Designing a minibinder against a Bacteroidia replication initiation protein

The target was a replication initiation protein from Bacteroidia.

Target sequence: MNIKNRNDYISLKKELRFNSSDYQDTQVVDMTQKAVDYTYDNLKEPENIYEGYDIEFEAEITDIALSIDAHLQKNKKNKKSHVIRKFILDVINTEKYKKGRSGFIYLLYILKMDDSLKQIAIEKKDFWNSSRMAFQLLYALYRRKIRGFSQEAETLIMNFPKDTELKQYAYKYIEQQTNEIYKIL

Starting binder sequence: MSTHAYMAAKILATEGVDVEAAEKVLEHTELGSKLFDALQDFYEENPDASDEEVKEFLEKAVEKLKKELNA

Predicted starting complex, target first:
């Protein structure tokens, strides 16, 4: 499906969500890449106030990730696809999508991509410097019970003191790590 | 606005559950974050949930949130 306007973009997201059994993994990647390109090329001014996103396309890229989430909840074959998983990682590694990549980090949690989450947490220091990006990474680490990032969680509490949601999950993550250490003793 | 409140509001709007609820979720970030986290628990407990079951869960969760806002 070629995207010529916003109605095509909206329809493509609906197709991913509602006709999930109709699409092979390569088609999902093609559709999603076109949607991401449309938002980057055409959605530059915020129409609504989305705190934590600097411009509209970042919020829309995250919304595309939510459409992929809905698709994968209904298409278990594509949930296992290495083609889709590689595409998700490719988006995460594409710096021009900025904070919009936070929704794709959430997909790593949904897909249980623990090795990728761990690698990102170790190697992508800039993700820890964005409260939006760091939050999704920390949430994923917490839900997946991935050990070893209590220092990063403590740093987030200090660096983003007004972000109540981030602090809540940073404390939860630290407590989870402490409880695991106590149980080992 | 929290990330999870934003995501919860988008999900509510997409499901057509209640437009006013989606707007209130954006205004009351703690409740939106709770809704999003509860949805993740629901998916983990119900991996084969139908669209109707997800919508029913969301409708019940929204009713609970409305009671909390009016308390």
């Amino acid at each position: 499906m070629n995207i010529k306007n916003r109605n095509d973009y909206i329809s493509l997201k609906k197709e991913l969500r509602f006709n999930s059994s109709d699409y092979q993994d390569t088609q999902v990647v093609d559709m999603t890449q076109k949607a991401v390109d449309y938002t980057y090329d055409n959605l530059k001014e915020p129409e609504n106030i989305y705190e934590g996103y600097d411009i509209e396309f970042e919020a829309e890229i995250t919304d595309i990730a939510l459409s992929i989430d809905a698709h994968l909840q209904k298409n278990k074959k594509n949930k296992k696809s290495h083609v889709i998983r590689k595409f998700i990682l490719d988006v995460i590694n594409t710096e021009k999508y900025k904070k919009g990549r936070s929704g794709f980090i959430y997909l790593l949690y949904i897909l249980k991509m623990d090795d990728s989450l761990k690698q990102i947490a170790i190697e992508k220091k800039d993700f820890w410097n964005s409260s939006r990006m760091a939050f999704q990474l920390l949430y994923a680490l917490y839900r997946r019970k991935i050990r070893g990032f209590s220092q990063e969680a403590e740093t987030l509490i200090m660096n983003f003191p007004k972000d109540t949601e981030l602090k809540q999950y940073a404390y939860k993550y630290i407590e989870q790590q402490t409880n695991e250490i106590y149980k080992i003793l | 606005m929290s990330t999870h409140a934003y995501m919860a509001a988008k999900i509510l709007a997409t499901e057509g559950v209640d437009v006013e609820a989606a707007e209130k979720v954006l205004e009351h970030t703690e409740l939106g974050s709770k809704l999003f986290d509860a949805l993740q628990d629901f998916y983990e407990e119900n991996p084969d949930a139908s669209d109707e079951e997800v919508k029913e869960f969301l409708e019940k969760a929204v009713e609970k949130l409305k009671k909390e806002l009016n308390a």

All structures and binding effects described here were computed, and none were measured.

Round 1. For the variant combining Phe36→Tyr, Gln40→Met and Tyr43→Val, binding was expected to be weaker than the starting design's. Along the binder's third helix, Phe36 had rested against target Tyr106 and Tyr139, Gln40 had hydrogen-bonded to target Tyr106, and Tyr43 had touched target Gln73. The variant could not be placed reliably, and no single substitution could be blamed. The starting design remained the parent sequence.

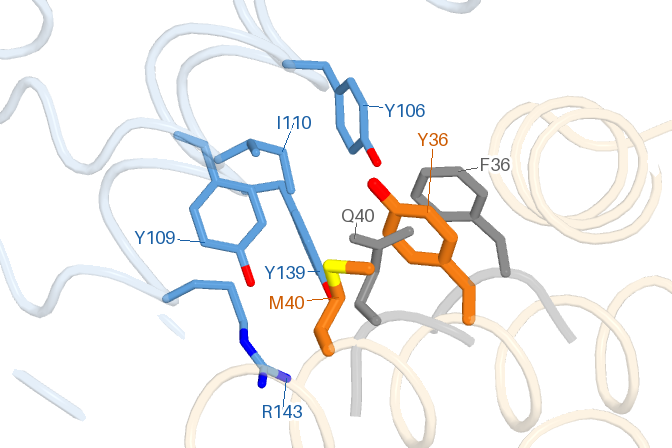
Gln40→Met and Phe36→Tyr near target Tyr106, Tyr109 and Tyr139, with old side chains gray, new ones orange and target residues blue. Each close-up shows one of several predicted models, with close polar atoms joined by dashes; the text counts only contacts that most of the models share.

Round 2. The Thr3→Gln, Asp37→Tyr and Glu44→Trp variant was predicted to lose a great deal of affinity. Thr3, in the binder's first helix, had hydrogen-bonded to target Arg132, while Asp37 and Glu44, in the third, had both formed salt bridges with target Arg143. No dependable complex emerged, but replacing two acids with bulky aromatics plausibly removed favorable charge pairing.

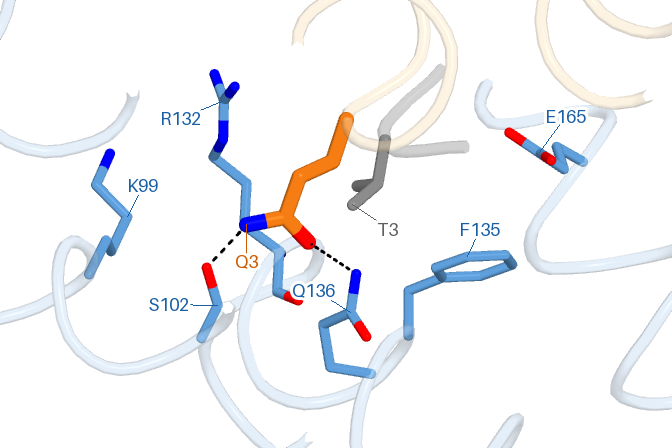
Thr3→Gln near target Arg132, Phe135, Gln136 and Glu165.

Round 3. Asp37→Leu alone seemed to hurt predicted binding badly. The aspartate had hydrogen-bonded to target Tyr139 and Tyr169 besides pairing with Arg143. The variant's position on the target was uncertain, but leucine, though similarly branched, could make none of those bonds, suggesting that this site needed the carboxylate.

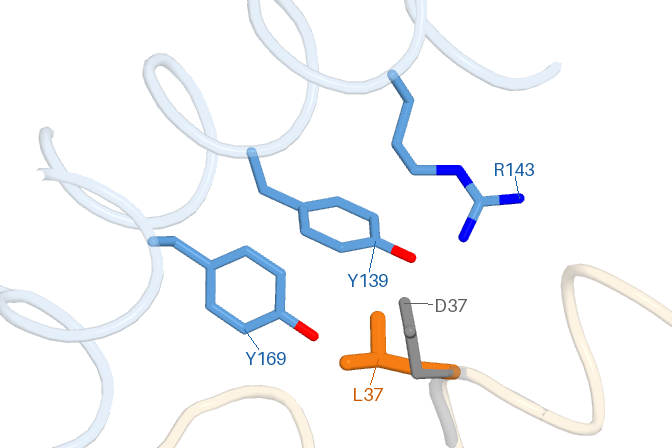
Asp37→Leu, laid onto the parent sequence's pose, near target Tyr139, Arg143 and Tyr169.

Round 4. Under Ser33→Val, the modelled interface became neither stronger nor weaker. This third-helix position exchanged a hydrogen bond to target Glu165 for packing against Glu165 and Tyr169, and binder Asp37 lost its salt bridge to target Arg143. The packing may have offset the polar losses. Serine was retained.

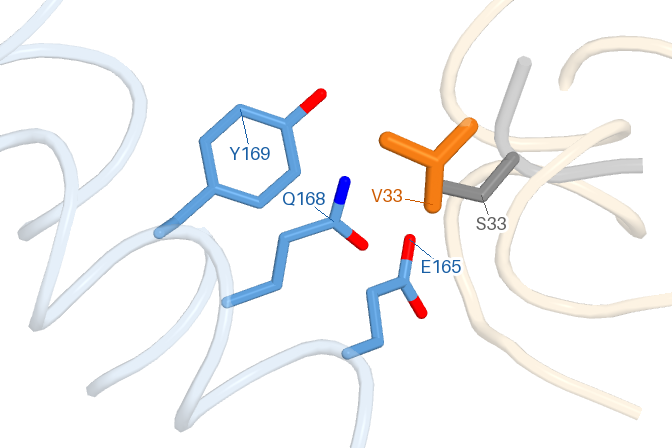
Ser33→Val near target Glu165, Gln168 and Tyr169.

Round 5. Under Lys60→Glu, predicted affinity went up. Neither residue made steady contact with the target from this spot in the fourth helix, so the contacts did not explain the gain. An effect on overall charge or on the binder's own fold was possible. Glu60 entered the parent sequence.

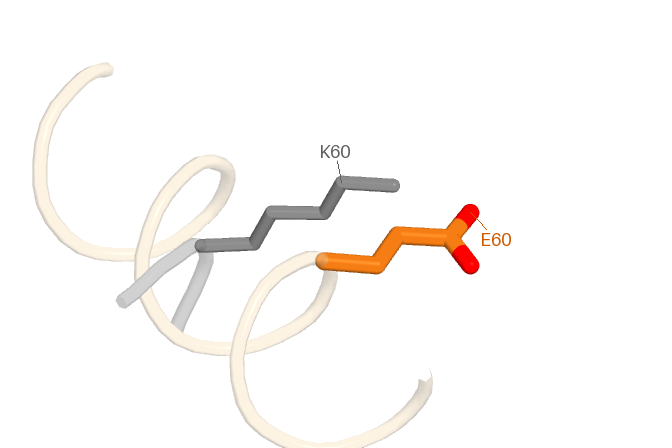
Lys60→Glu, with no target residue close enough to be drawn.

Round 6. Asp51→Tyr came out level with the parent sequence in the predictions. Both side chains lay against target Lys74 from the fourth helix, suggesting a tolerant position. Elsewhere, binder Thr3 lost its hydrogen bond to target Arg132 without evident cost. The substitution was not kept.

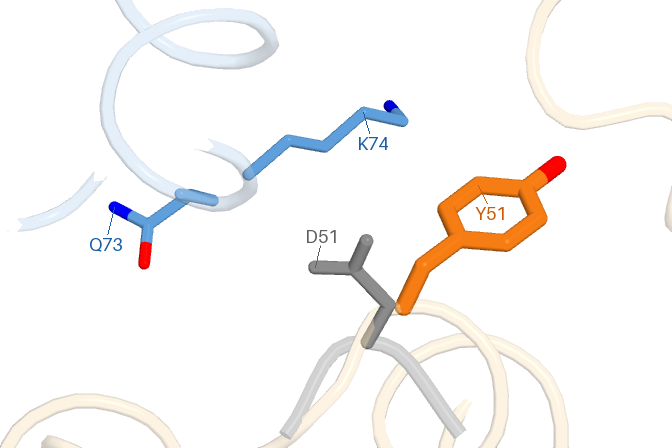
Asp51→Tyr near target Gln73 and Lys74.

Round 7. For Met7→Phe, Phe36→Tyr and Asp37→Asn together, binding was expected to be far weaker than the parent sequence's. Met7 had packed from the first helix against target Leu66 and Tyr106, and Phe36 against target Tyr106 and Tyr139. The variant gave no trustworthy bound structure. Losing the charge at binder position 37 fitted the earlier results, though crowding by either new aromatic residue could also have contributed.

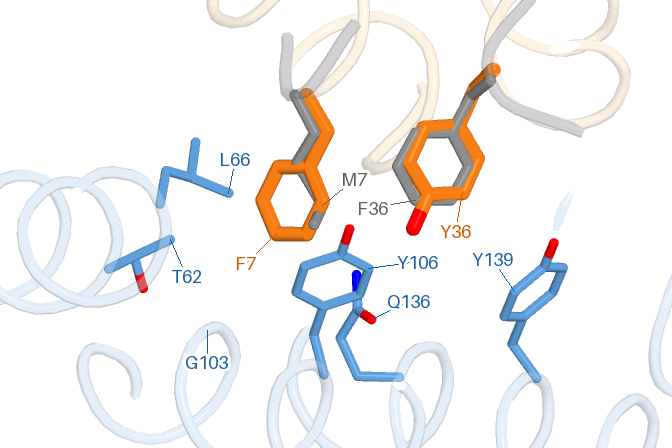
Met7→Phe and Phe36→Tyr near target Leu66, Tyr106 and Tyr139.

Round 8. The His4→Arg variant lost predicted affinity. Near the start of the first helix, histidine had nestled against target Phe135, Tyr139 and Glu165. Arginine gained a salt bridge to Glu165 and reached target Tyr169, but the Tyr139 contact and a backbone hydrogen bond to Glu165 disappeared, as did the bridge from binder Asp37 to target Arg143. The new charge pair apparently did not repay those losses.

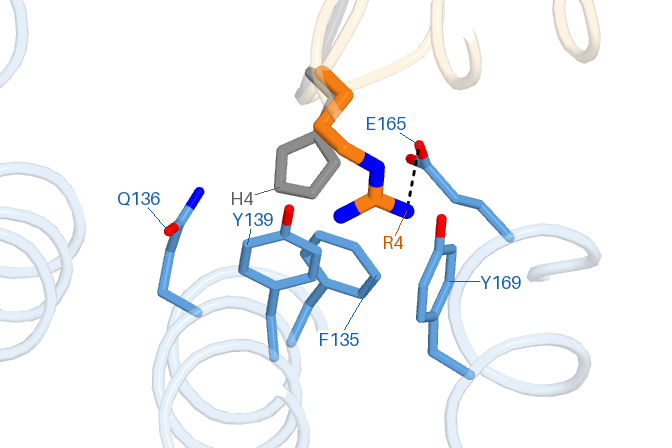
His4→Arg near target Phe135, Tyr139, Glu165 and Tyr169.

Round 9. Thr3→Ile, His4→Leu and Lys24→Pro together seemed to help predicted binding greatly. Ile3 gave up threonine's hydrogen bond to target Arg132 but still packed against Arg132 and Phe135. Leu4 kept histidine's contacts and added target Tyr169, and both positions retained their backbone hydrogen bonds to target Glu165. Position 24, in the second helix, had no lasting target contact before or after. Binder Lys10 and Gln40 stopped packing against target Asp63 and Tyr139, respectively. Nonpolar side chains at positions 3 and 4 probably suited the aromatic patch, although no substitution was tried alone. All three joined the parent sequence.

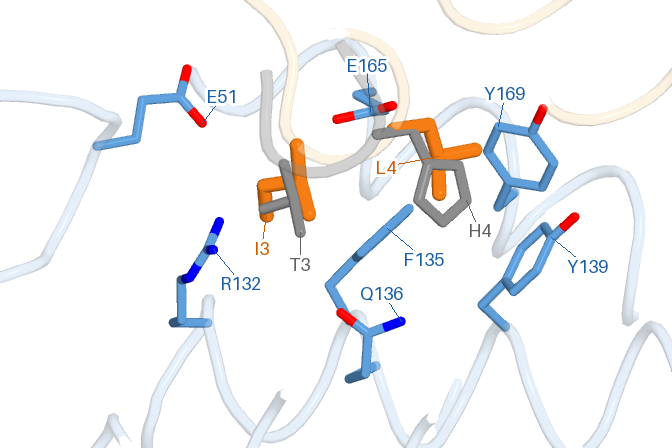
His4→Leu and Thr3→Ile near target Arg132, Phe135, Tyr139 and Tyr169.

Round 10. Under Leu4→Pro, the modelled interface became far weaker. Packing against target Tyr139 and Tyr169 vanished, along with the hydrogen bonds from binder positions 2, 3 and 4 to target Glu165. Binder Asp37 also switched its salt bridge from target Arg143 to Lys172. Having no backbone amide hydrogen to donate, proline probably disrupted the way the helix's first turn held the glutamate.

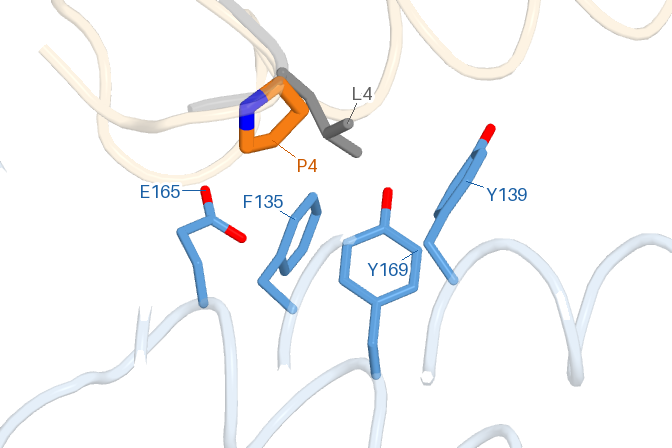
Leu4→Pro near target Phe135, Tyr139, Glu165 and Tyr169.

Round 11. Under Tyr43→Arg, computed affinity rose. Tyrosine had simply leaned on target Gln73. Arginine kept that contact and added a salt bridge to target Asp69 and a hydrogen bond to Tyr106. Binder Gln40 also regained its bond to Tyr106, and binder Lys10 its packing against target Asp63. A long, positive side chain apparently suited this polar area, and Arg43 was carried forward.

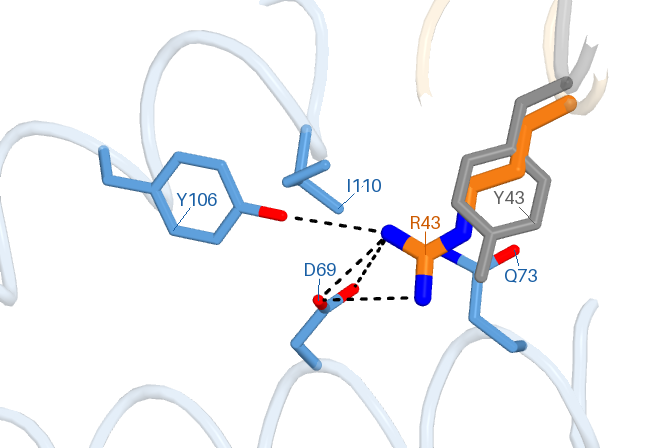
Tyr43→Arg near target Asp69, Gln73 and Tyr106.

Round 12. Ile3→Tyr, Leu4→Ser and Ala13→Val were jointly predicted to fall behind the parent sequence. Tyr3 added a hydrogen bond to target Ser131 and Ser4 one to target Glu165, while position 13 still made no steady contact. Serine, however, lacked leucine's packing against target Tyr139 and Tyr169. That loss may have outweighed the new bonds, though the three effects could not be separated.

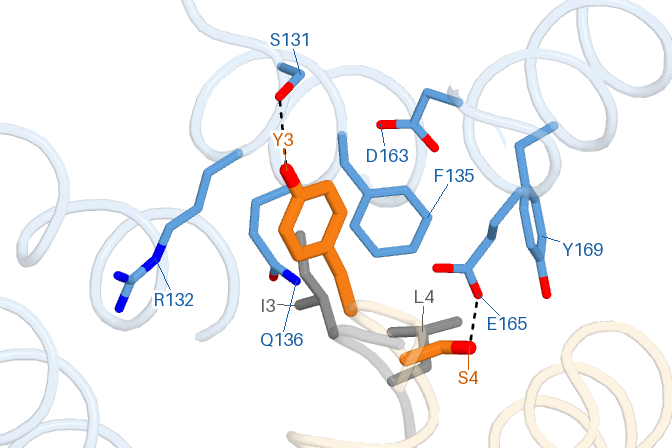
Ile3→Tyr and Leu4→Ser near target Ser131, Phe135, Glu165 and Tyr169.

Round 13. For the Asp37→Ile variant, expected binding was far weaker than the parent sequence's. Isoleucine only grazed target Tyr139, Arg143 and Tyr169, all of which the aspartate had bonded to. Binder Ser33 also lost contact with target Tyr169, and binder Gln40 its hydrogen bond to target Tyr109. As with leucine, a hydrocarbon side chain probably left these polar groups without a partner.

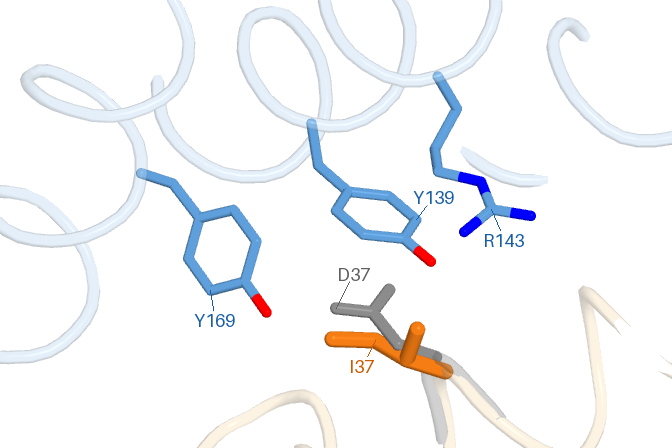
Asp37→Ile near target Tyr139, Arg143 and Tyr169.

Round 14. The Tyr6→Phe variant kept its predicted affinity. Removing this first-helix hydroxyl eliminated hydrogen bonds to target Asp63 and the backbone of Ala59, but the ring stayed against Ala59 and also met target Thr62. The hydroxyl therefore appeared dispensable, perhaps because water could satisfy its partners. Tyrosine stayed in the parent sequence.

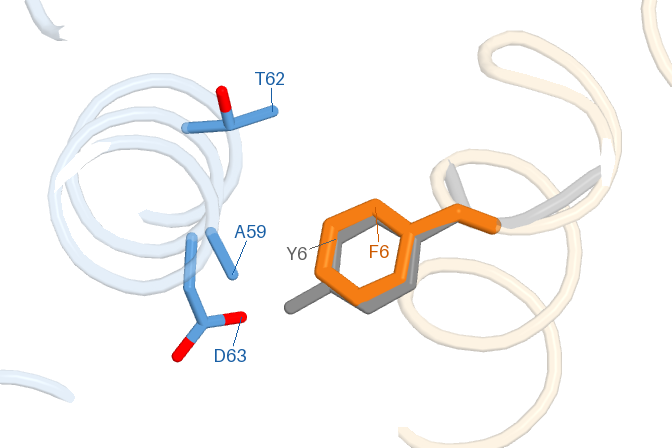
Tyr6→Phe near target Ala59, Thr62 and Asp63.

Round 15. Ala13→Phe seemed neutral for predicted binding. Where alanine had made no steady contact, phenylalanine reached from the first helix to target Arg17 and Phe18, and binder Tyr6 gained packing against target Thr62. The added contacts brought no clear benefit, possibly because the ring remained partly exposed, and the substitution was left out.

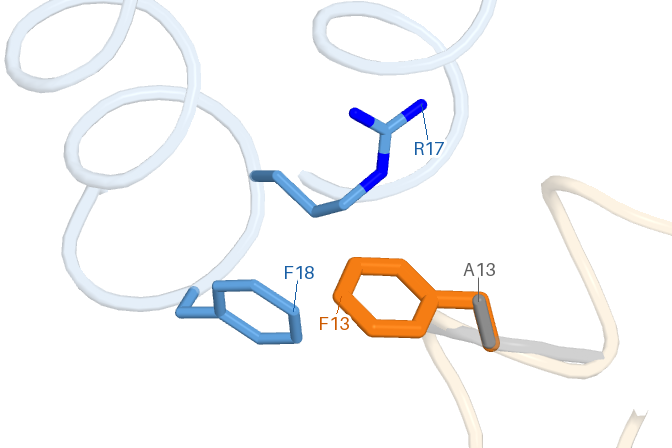
Ala13→Phe near target Arg17 and Phe18.

Round 16. Under Gln40→Arg, the computed interface was about as strong as before. Arginine reproduced glutamine's hydrogen bonds to target Tyr106 and Tyr109, but binder Arg43, a helical turn away, lost its bonds to target Asp69 and Tyr106. The two arginines may have competed, and the result suggested that those Arg43 bonds were not indispensable. Glutamine was retained.

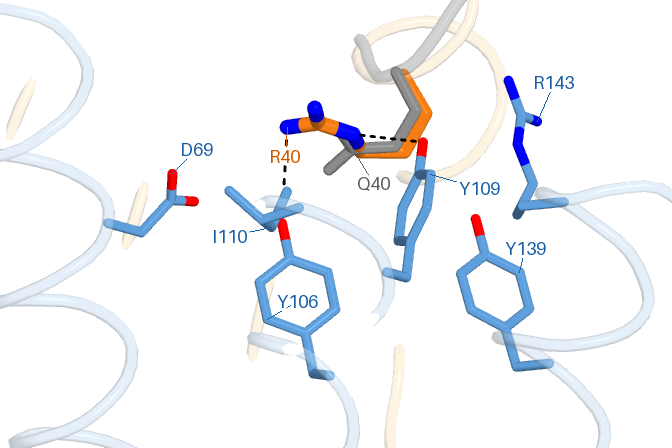
Gln40→Arg near target Asp69, Tyr106 and Tyr109.

Round 17. Under Met7→Gln, Asp41→Ala and Asp51→Ser, predicted affinity went down. Gln7 still touched target Thr62 and Leu66 but traded packing against Tyr106 for a hydrogen bond to target Gln136. In the third helix, Ala41 could not preserve the salt bridge to target Arg143, while position 51 merely brushed target Lys74 either way. The lost packing, the lost charge pair or both could have been responsible.

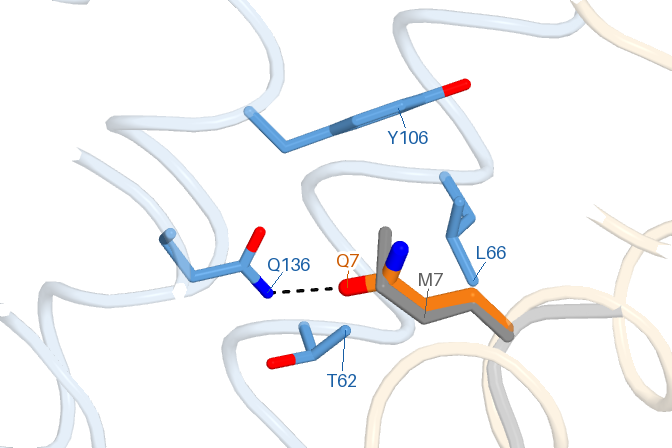
Met7→Gln near target Thr62, Leu66, Tyr106 and Gln136.

The best design overall came from round 11 and carried Thr3→Ile, His4→Leu, Lys24→Pro, Tyr43→Arg and Lys60→Glu. It was predicted to bind far better than the starting design, with a confidently modelled interface.

Final binder sequence: MSILAYMAAKILATEGVDVEAAEPVLEHTELGSKLFDALQDFREENPDASDEEVKEFLEEAVEKLKKELNA

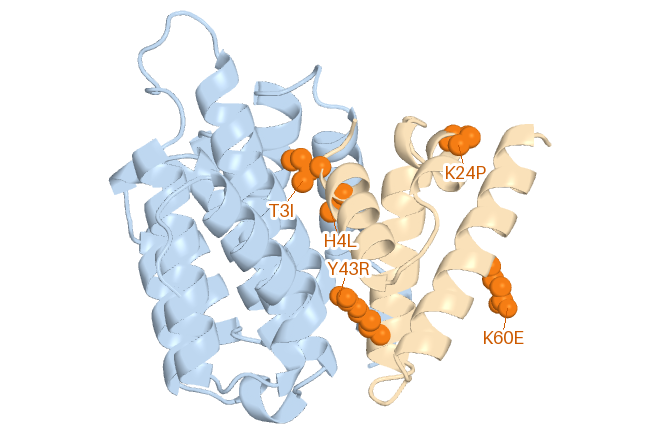
The final complex, with the target pale blue, the binder pale orange and side chains differing from the start as orange spheres.

The predictions favored a binder that engaged this target through its first and third helices. On the first, they preferred nonpolar side chains: Ile3 and Leu4 around target Phe135, with Leu4 also reaching Tyr139 and Tyr169, and Met7 against target Leu66 and Tyr106. Support for positions 3 and 7 came only from combined substitutions. Backbone hydrogen bonds from the start of this helix to target Glu165 appeared worth preserving, and arginine and especially proline were disfavored at binder position 4.

On the third helix, the predictions favored polar and charged side chains around Phe36. The clearest preference was for Asp37, facing target Tyr139, Arg143 and Tyr169, since every variant that replaced it fared far worse. Binder Asp41 and Glu44 completed the acidic cluster around Arg143, Gln40 bonded to target Tyr106 and Tyr109, and arginine outperformed tyrosine at position 43, near target Asp69. The substitutions tried singly at binder positions 6, 13, 33, 40 and 51 were tolerated without gain. Above all, the predictions argued against putting a hydrophobic residue at position 37 or a proline at position 4.